Side-chain swaps in a nanobody against Drosophila primo-2

The target is low molecular weight phosphotyrosine protein phosphatase 2 (primo-2) from Drosophila melanogaster.

Target sequence: MGKRSQKSSVLMVCVGNLCRSPIAEAVMRDLVARAGLQGEWHVESAGIEDWHSGHQPDERALNVLARHNIEYNGKARVLAPEDFLEFDYIFAMDLSNLAALRRMAPKGTTAKLLILGNFGLKPDERIIEDPYYDIGEASFEEIYRQCSIACRNFLKQARLKQIM

Starting nanobody, numbered sequentially rather than by an antibody scheme: EVQLVESGGGLVQPGGSLTLSCAASGSTVRNHALAWYRQAPGKKRELVAGITYGGSTKYMDSVKGRFTISRDNAKNSVYLQMNSLRAEDTAVYYCAAHKLSERSGRTDYWGQGTLVTVSS

The two are predicted to dock like this:
């Protein structure tokens, strides 16, 4: 399969691809669609570990997205070496995700490896924390809020060609 | 189905140590993330430590360096070694097992809890 044609491409990454990165993917895809840019942007998500490949996201993530009128039908997949060459932007949710991405990136990587929360979030909110062990849905709602701000600000900066 | 039974709670002096154990039965927990949570009077239940089936650990900030979570899949068990205990560690401690299911997302199993009291 060849490279995606003329679209800008975004890969959202967390450890298991169950909680944070599906929310980030869904939010970014929804923003792109609402802006009429679906012909210009491709969005996916993936996990650093393959523990849950093929599984649907955590129900709490799906519930938060549904409350915000966003449907999500993706399944977990593990990050592949090809992603580093095929995606323009690969977003980590936290610093340990970013360190793992840097360690996994093959020679010749062309993707920009970035922290999603660096786009528009206050310094003390820039880490999108792993909610896996949290009880209830409050932290998933917070992740939705963080992703909404960050994705909106990233898209604005990308369209103004201000991303390095 | 998994049933979880905690043990090892009790009264301990500040600065002391205690080991909590949690034995699982009914099914193997080899494919579960395992965790210890605690609930102090008047507070919500909060994560203390978690360990994935791959062995990666996570700790709440206030217990880092003092508590160690470990698992023994052959014994179907998870442990919490608690050192340098403080009065603020007083709580009921709950063992939990978390597994992703194909149909319903994540399934959570909980023990009944074991009381830890840190008092002079």
């Amino acid at each position: 399969m060849g490279k995606r044609s003329q679209k800008s491409s975004v890969l959202m990454v967390c450890v298991g691809n169950l909680c944070r990165s599906p929310i980030a993917e869904a939010v970014m895809r929804d923003l792109v669609a609402r802006a009429g840019l679906q012909g210009e942007w491709h969005v996916e998500s993936a996990g650093i570990e393959d523990w849950h490949s093929g599984h649907q996201p955590d129900e709490r993530a799906l519930n938060v997205l549904a409350r915000h009128n966003i449907e999500y039908n993706g399944k977990a997949r593990v990050l592949a070496p090809e992603d580093f060459l095929e995606f323009d932007y690969i977003f980590a949710m936290d610093l340990s995700n970013l360190a793992a991405l840097r360690r996994m990136a093959p020679k010749g990587t062309t993707a920009k490896l970035l922290i999603l929360g660096n786009f528009g979030l206050k310094p003390d909110e820039r880490i999108i924390e792993d909610p896996y062990y949290d009880i209830g849905e409050a932290s998933f709602e917070e992740i939705y809020r963080q992703c909404s701000i960050a994705c909106r600000n990233f898209l604005k900066q990308a369209r103004l060609k201000q991303i390095m | 189905e998994v049933q979880l039974v905690e043990s090892g709670g009790g009264l301990v002096q500040p600065g002391g140590s205690l080991t909590l154990s949690c034995a699982a039965s009914g099914s193997t927990v080899r494919n579960h993330a395992l965790a210890w949570y605690r609930q102090a009077p008047g507070k919500k239940r909060e994560l203390v430590a978690g360990i994935t089936y791959g062995g990666s650990t996570k700790y709440m900030d206030s217990v880092k360096g003092r508590f160690t979570i470990s698992r023994d899949n052959a014994k179907n068990s998870v442990y919490l070694q608690m050192n340098s205990l403080r009065a603020e560690d007083t709580a009921v401690y709950y063992c939990a097992a978390h597994k992703l299911s194909e149909r319903s997302g994540r399934t959570d199993y909980w023990g009944q809890g074991t009381l830890v009291t840190v008092s002079s």

All structures and outcomes here are computed, and none has been checked by experiment.

The first mutant carries A33W in CDR1 of the starting nanobody, the initial template. It is predicted to bind far worse. The binder's Ala33 rests against target Tyr132 and Tyr133, whereas with tryptophan there the nanobody cannot be placed reliably. A space that suits a methyl group probably has no room for an indole ring.

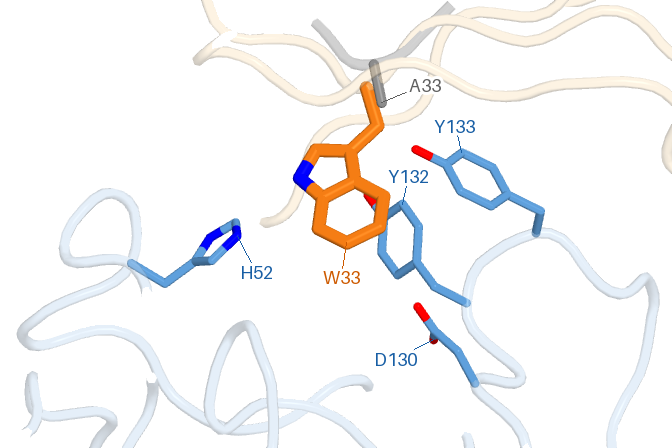
A33W beside target His52, Asp130, Tyr132 and Tyr133, with the old side chain in gray, the new one in orange and target residues in blue. Here and below, any dashes link polar atoms that lie close in one sampled model; the text counts only contacts that most of the models share.

K99V, in CDR3, ranks higher and becomes the template. Neither lysine nor valine makes a lasting contact with the target here. Elsewhere, the backbone of binder Arg103 gains a hydrogen bond to target Gln56, and binder Tyr37 stops packing against target Tyr133. The benefit seems indirect, perhaps from a β-branched residue steadying the loop.

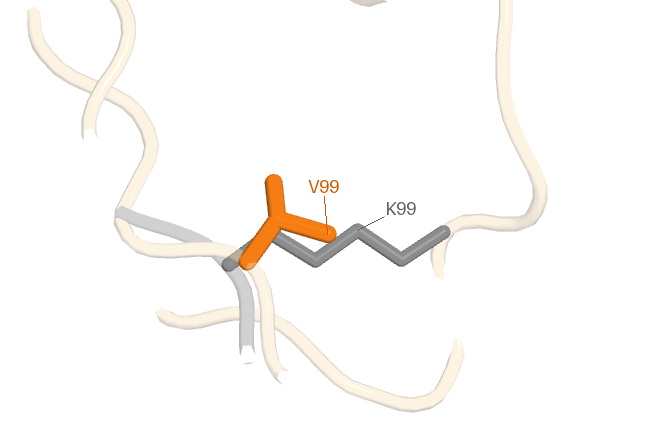
K99V, with no target residue near enough to draw.

With K58I/G105Q, in CDR2 and CDR3, predicted binding is far weaker. In the template, Lys58 hydrogen-bonds to the backbone of target Asp130 and lies against Tyr133, while Gly105 grazes target Gln56 and Pro57. The mutant has no dependable bound model. Isoleucine cannot supply the hydrogen bond and glutamine may crowd the loop, but their effects cannot be separated.

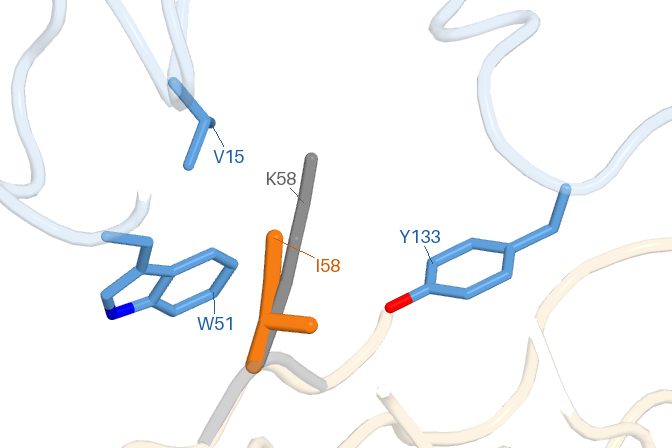
K58I near target Val15, Trp51 and Tyr133, with the old binder superimposed on the new pose.

S56Q/K58F changes two CDR2 residues and ranks far lower. The template's Ser56 hydrogen-bonds to target Glu49, but the mutant's placement is too uncertain to show what either new side chain does. This pair and the preceding one both remove Lys58, which suggests that the lysine matters, although neither tests it alone.

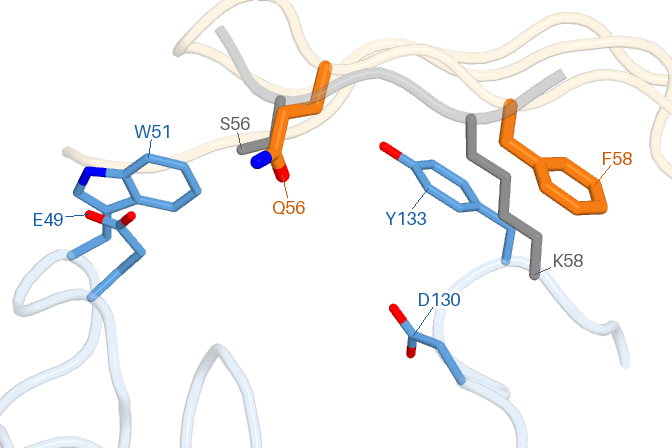
S56Q/K58F with target Glu49, Trp51, Asp130 and Tyr133.

N31I/S56R, spanning CDR1 and CDR2, leaves predicted binding about the same and is not kept. Binder Arg56 replaces the serine's hydrogen bond with a salt bridge to target Glu49 and also reaches Val15, while binder His32 gains packing against target His52 and Tyr132. Ile31, however, loses the contact that Asn31 makes with target His55. The gains and the loss may cancel, or both swaps may matter little.

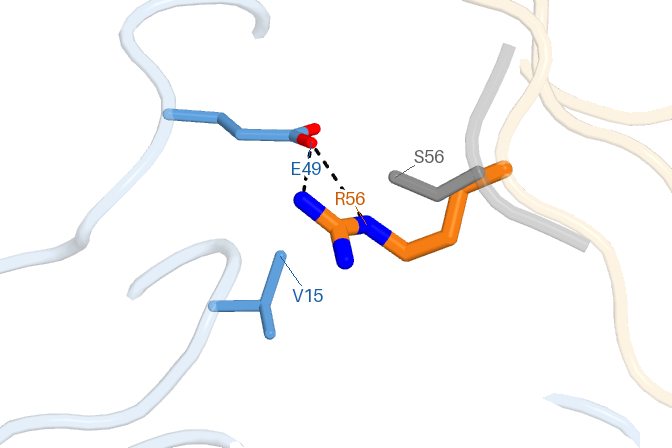
S56R with target Val15 and Glu49.

The single swap S56Y is predicted to improve binding slightly, and it joins K99V in the template. In place of the serine's hydrogen bond to target Glu49, the ring lies against target Val15, Ile48, Glu49 and Ala100. The binder's backbone gains a hydrogen bond from Gly54 to Glu49 but loses the one from Arg103 to target Gln56. Covering this partly nonpolar patch plausibly just outweighs the losses.

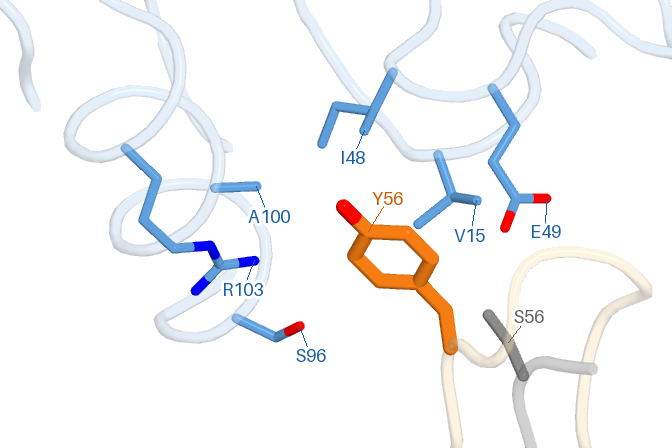
S56Y among the target's Val15, Ile48, Glu49, Ser96, Ala100 and Arg103.

Nearby in CDR2, the G54Y mutant is expected to be a weaker binder. The tyrosine touches target Glu49, Asp50 and Trp51 and hydrogen-bonds to Asp50, which also gains a salt bridge with binder Arg30. Yet the glycine's backbone bond to Glu49 is gone, and binder Tyr56 moves from target Ile48 and Glu49 toward Asp94 and Ser96. Glycine may allow a close fit of the loop that the added contacts cannot repay.

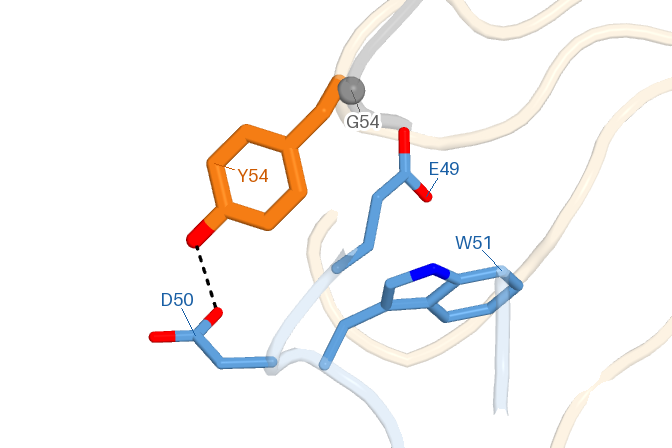
G54Y with target Glu49, Asp50 and Trp51.

H32W/G54H, in CDR1 and CDR2, is predicted to impair binding. Binder His32 only brushes target Trp51, and Trp32 finds no steady partner. His54 leans on Trp51 instead of bonding through its backbone to target Glu49. The nanobody shifts, gaining framework contacts with target Ile135 but losing others, including the hydrogen bond from its Thr52 to Glu49. A preference for glycine at position 54 would again fit, though Trp32 may share the responsibility.

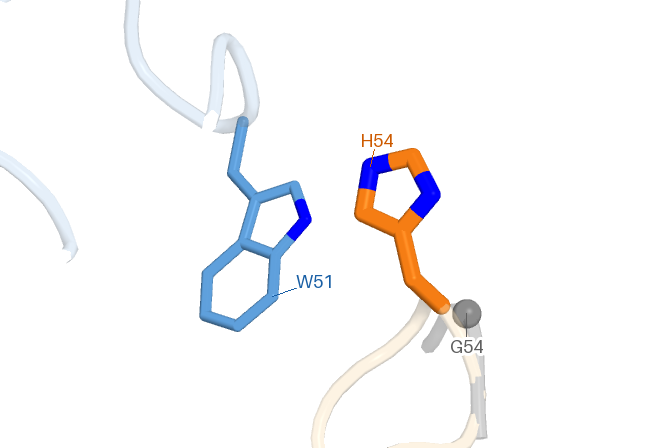
G54H beside target Trp51, with the old binder overlaid on the new pose.

For H32Y/R103P, in CDR1 and CDR3, predicted binding is stronger, and both swaps enter the template. Tyr32, like the histidine, scarcely reaches target Trp51. Binder Arg103 has no stable contact in the preceding template, whereas Pro103 forms a backbone-to-backbone hydrogen bond with target Gln56, and neighboring Ser104 settles against the same residue. Proline restricts the backbone and may hold CDR3 in a suitable shape, although this pair does not isolate its contribution.

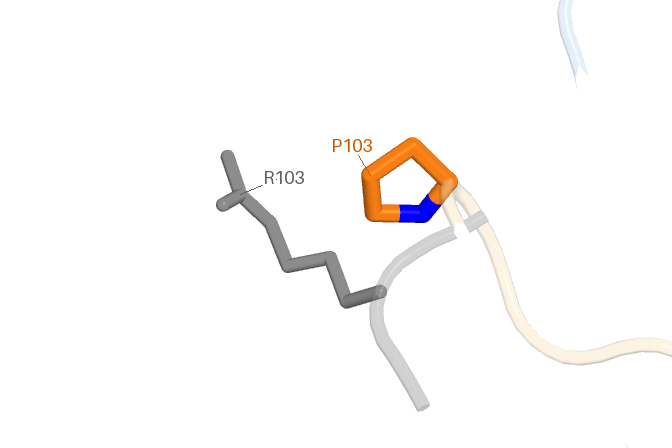
R103P, with the old binder superimposed on the new pose and no target residue within drawing range.

L100H, in CDR3, ranks lower than this template. Binder Leu100 nestles against target Leu18, His52 and His55. Histidine keeps His52 but otherwise turns to target Trp51 and Tyr132, hydrogen-bonding to the latter. The framework gains some packing, but binder Ala33 loses target Trp51 and Tyr133, and Gly54 loses its bond to target Glu49. A polar ring appears to fit this site less well than an aliphatic side chain.

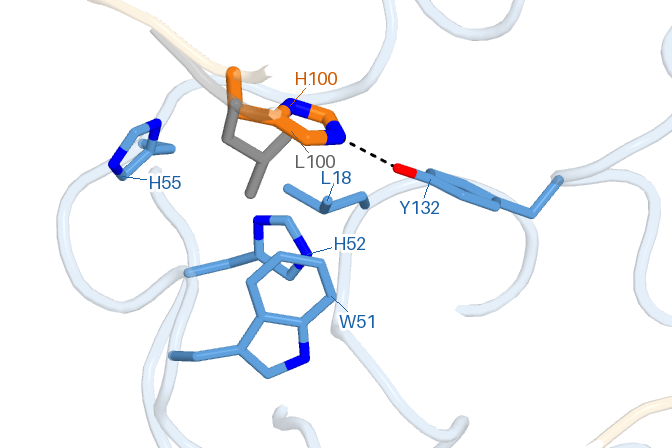
L100H with target Leu18, Trp51, His52, His55 and Tyr132.

The CDR2 mutant Y56I is predicted to bind worse. In the current template, Tyr56 lies against target Val15 and Ser96 and hydrogen-bonds to Asp94 and Asn97. Isoleucine touches target Val15 and Glu49 but makes neither bond, and the salt bridge from binder Lys58 to target Asp134 also disappears. Hydrophobicity alone therefore seems insufficient, with the reach and hydroxyl group of tyrosine likely to count.

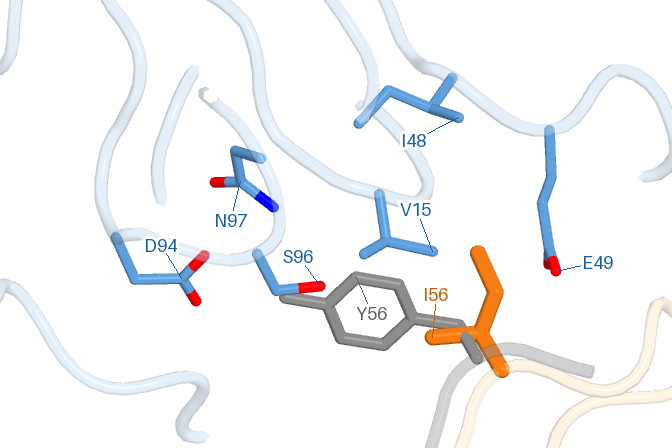
Y56I with target Val15, Ile48, Glu49, Asp94, Ser96 and Asn97.

P103N, in CDR3, gives weaker predicted binding. Asparagine only skims target Gln56, without the proline's backbone hydrogen bond. Binder Ser104 leaves Gln56 and bonds through its backbone to target His55, while Leu100 trades His55 for target Tyr132. Because binder Tyr32 is unchanged, this mutant supports a role for proline itself, probably in shaping the loop.

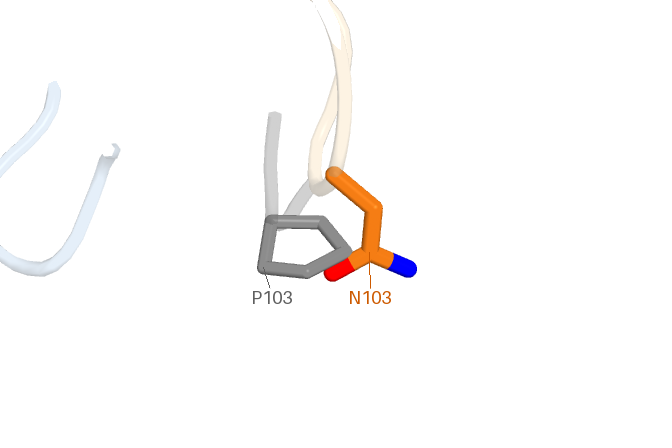
P103N, with no target residue close enough to show.

T52K/H98I, in CDR2 and CDR3, ranks lower. Binder Thr52 hydrogen-bonds to target Glu49 and touches Trp51. Lysine lies along target Trp51 and Tyr132 and, despite its charge, forms no salt bridge with Glu49, which also loses its bond to binder Gly54. Ile98 meets target Tyr132 and Tyr133 as His98 does. The lost bonds point toward the lysine, but either swap could contribute.

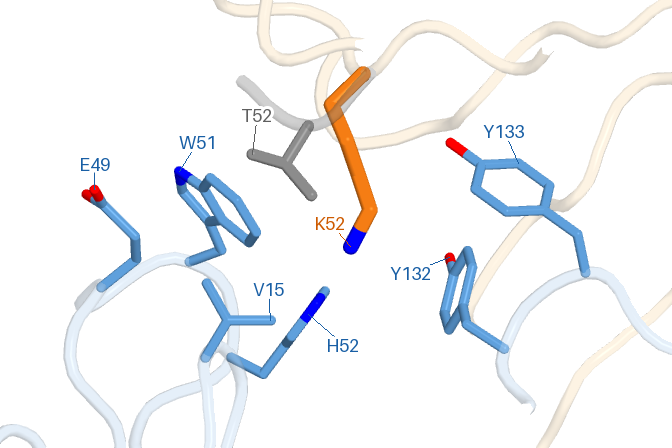
T52K with target Val15, Glu49, Trp51, His52, Tyr132 and Tyr133.

With L100N in CDR3, the nanobody is expected to be a weaker binder. Asparagine retains target His52 and hydrogen-bonds to Tyr132 but gives up the leucine's contacts with Leu18 and His55. Binder Ser101 also loses its backbone bond to His55, and new hydrogen bonds from binder Asn31 apparently do not compensate. Both polar replacements at position 100 abandon the same packing, which suggests that it is worth more than a bond to Tyr132.

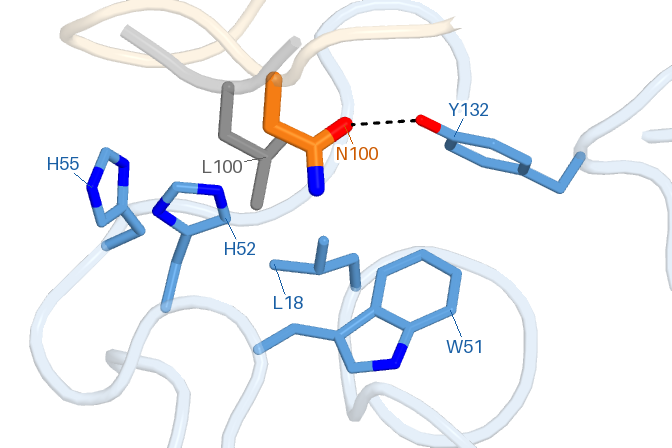
L100N with target Leu18, Trp51, His52, His55 and Tyr132.

The best design of the series is H32Y/S56Y/K99V/R103P, which ranks far higher than the starting nanobody and has a confidently modelled interface.

Its sequence is: EVQLVESGGGLVQPGGSLTLSCAASGSTVRNYALAWYRQAPGKKRELVAGITYGGYTKYMDSVKGRFTISRDNAKNSVYLQMNSLRAEDTAVYYCAAHVLSEPSGRTDYWGQGTLVTVSS

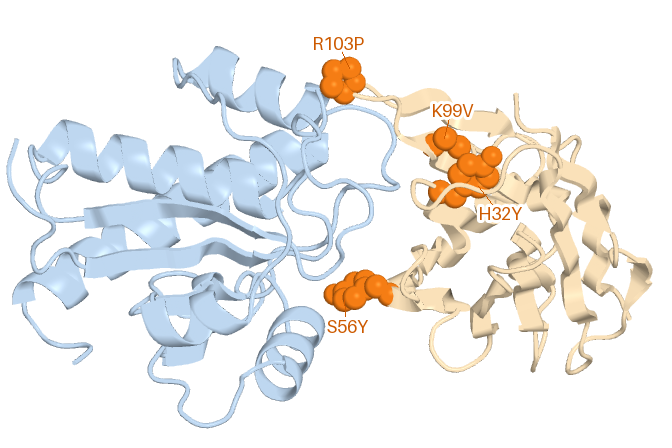
The final complex, with the target in pale blue, the binder in pale orange and side chains that differ from the start as orange spheres.

The predictions favor a binder that fits closely around the target's aromatic Trp51, Tyr132 and Tyr133. A small Ala33 in the binder meets these rings, His98 lies against both tyrosines, and Arg106 holds Tyr132. Binder Ala35, Tyr37, Leu47 and Ile51 also engage Tyr133, though they are never varied. In CDR2, the favored residues are Thr52 and Gly54 for hydrogen bonds to target Glu49, and Lys58 for the target's Asp130 backbone and Asp134 side chain. Tyrosine has a slight edge over serine at position 56, where it combines packing against target Val15 with bonds to Asp94 and Asn97.

In CDR3, the predictions favor a nonpolar Leu100 against target Leu18, His52 and His55, along with Val99 and Pro103, which probably act through loop shape. Tyr32 in CDR1 is carried along without separate evidence of benefit. The changes to avoid are a large ring at position 33 or 54, a polar residue at 100 and, less certainly, replacement of Thr52 or Lys58. New contacts tend to rank poorly when they come at the expense of the bonds to Glu49 or the leucine's packing.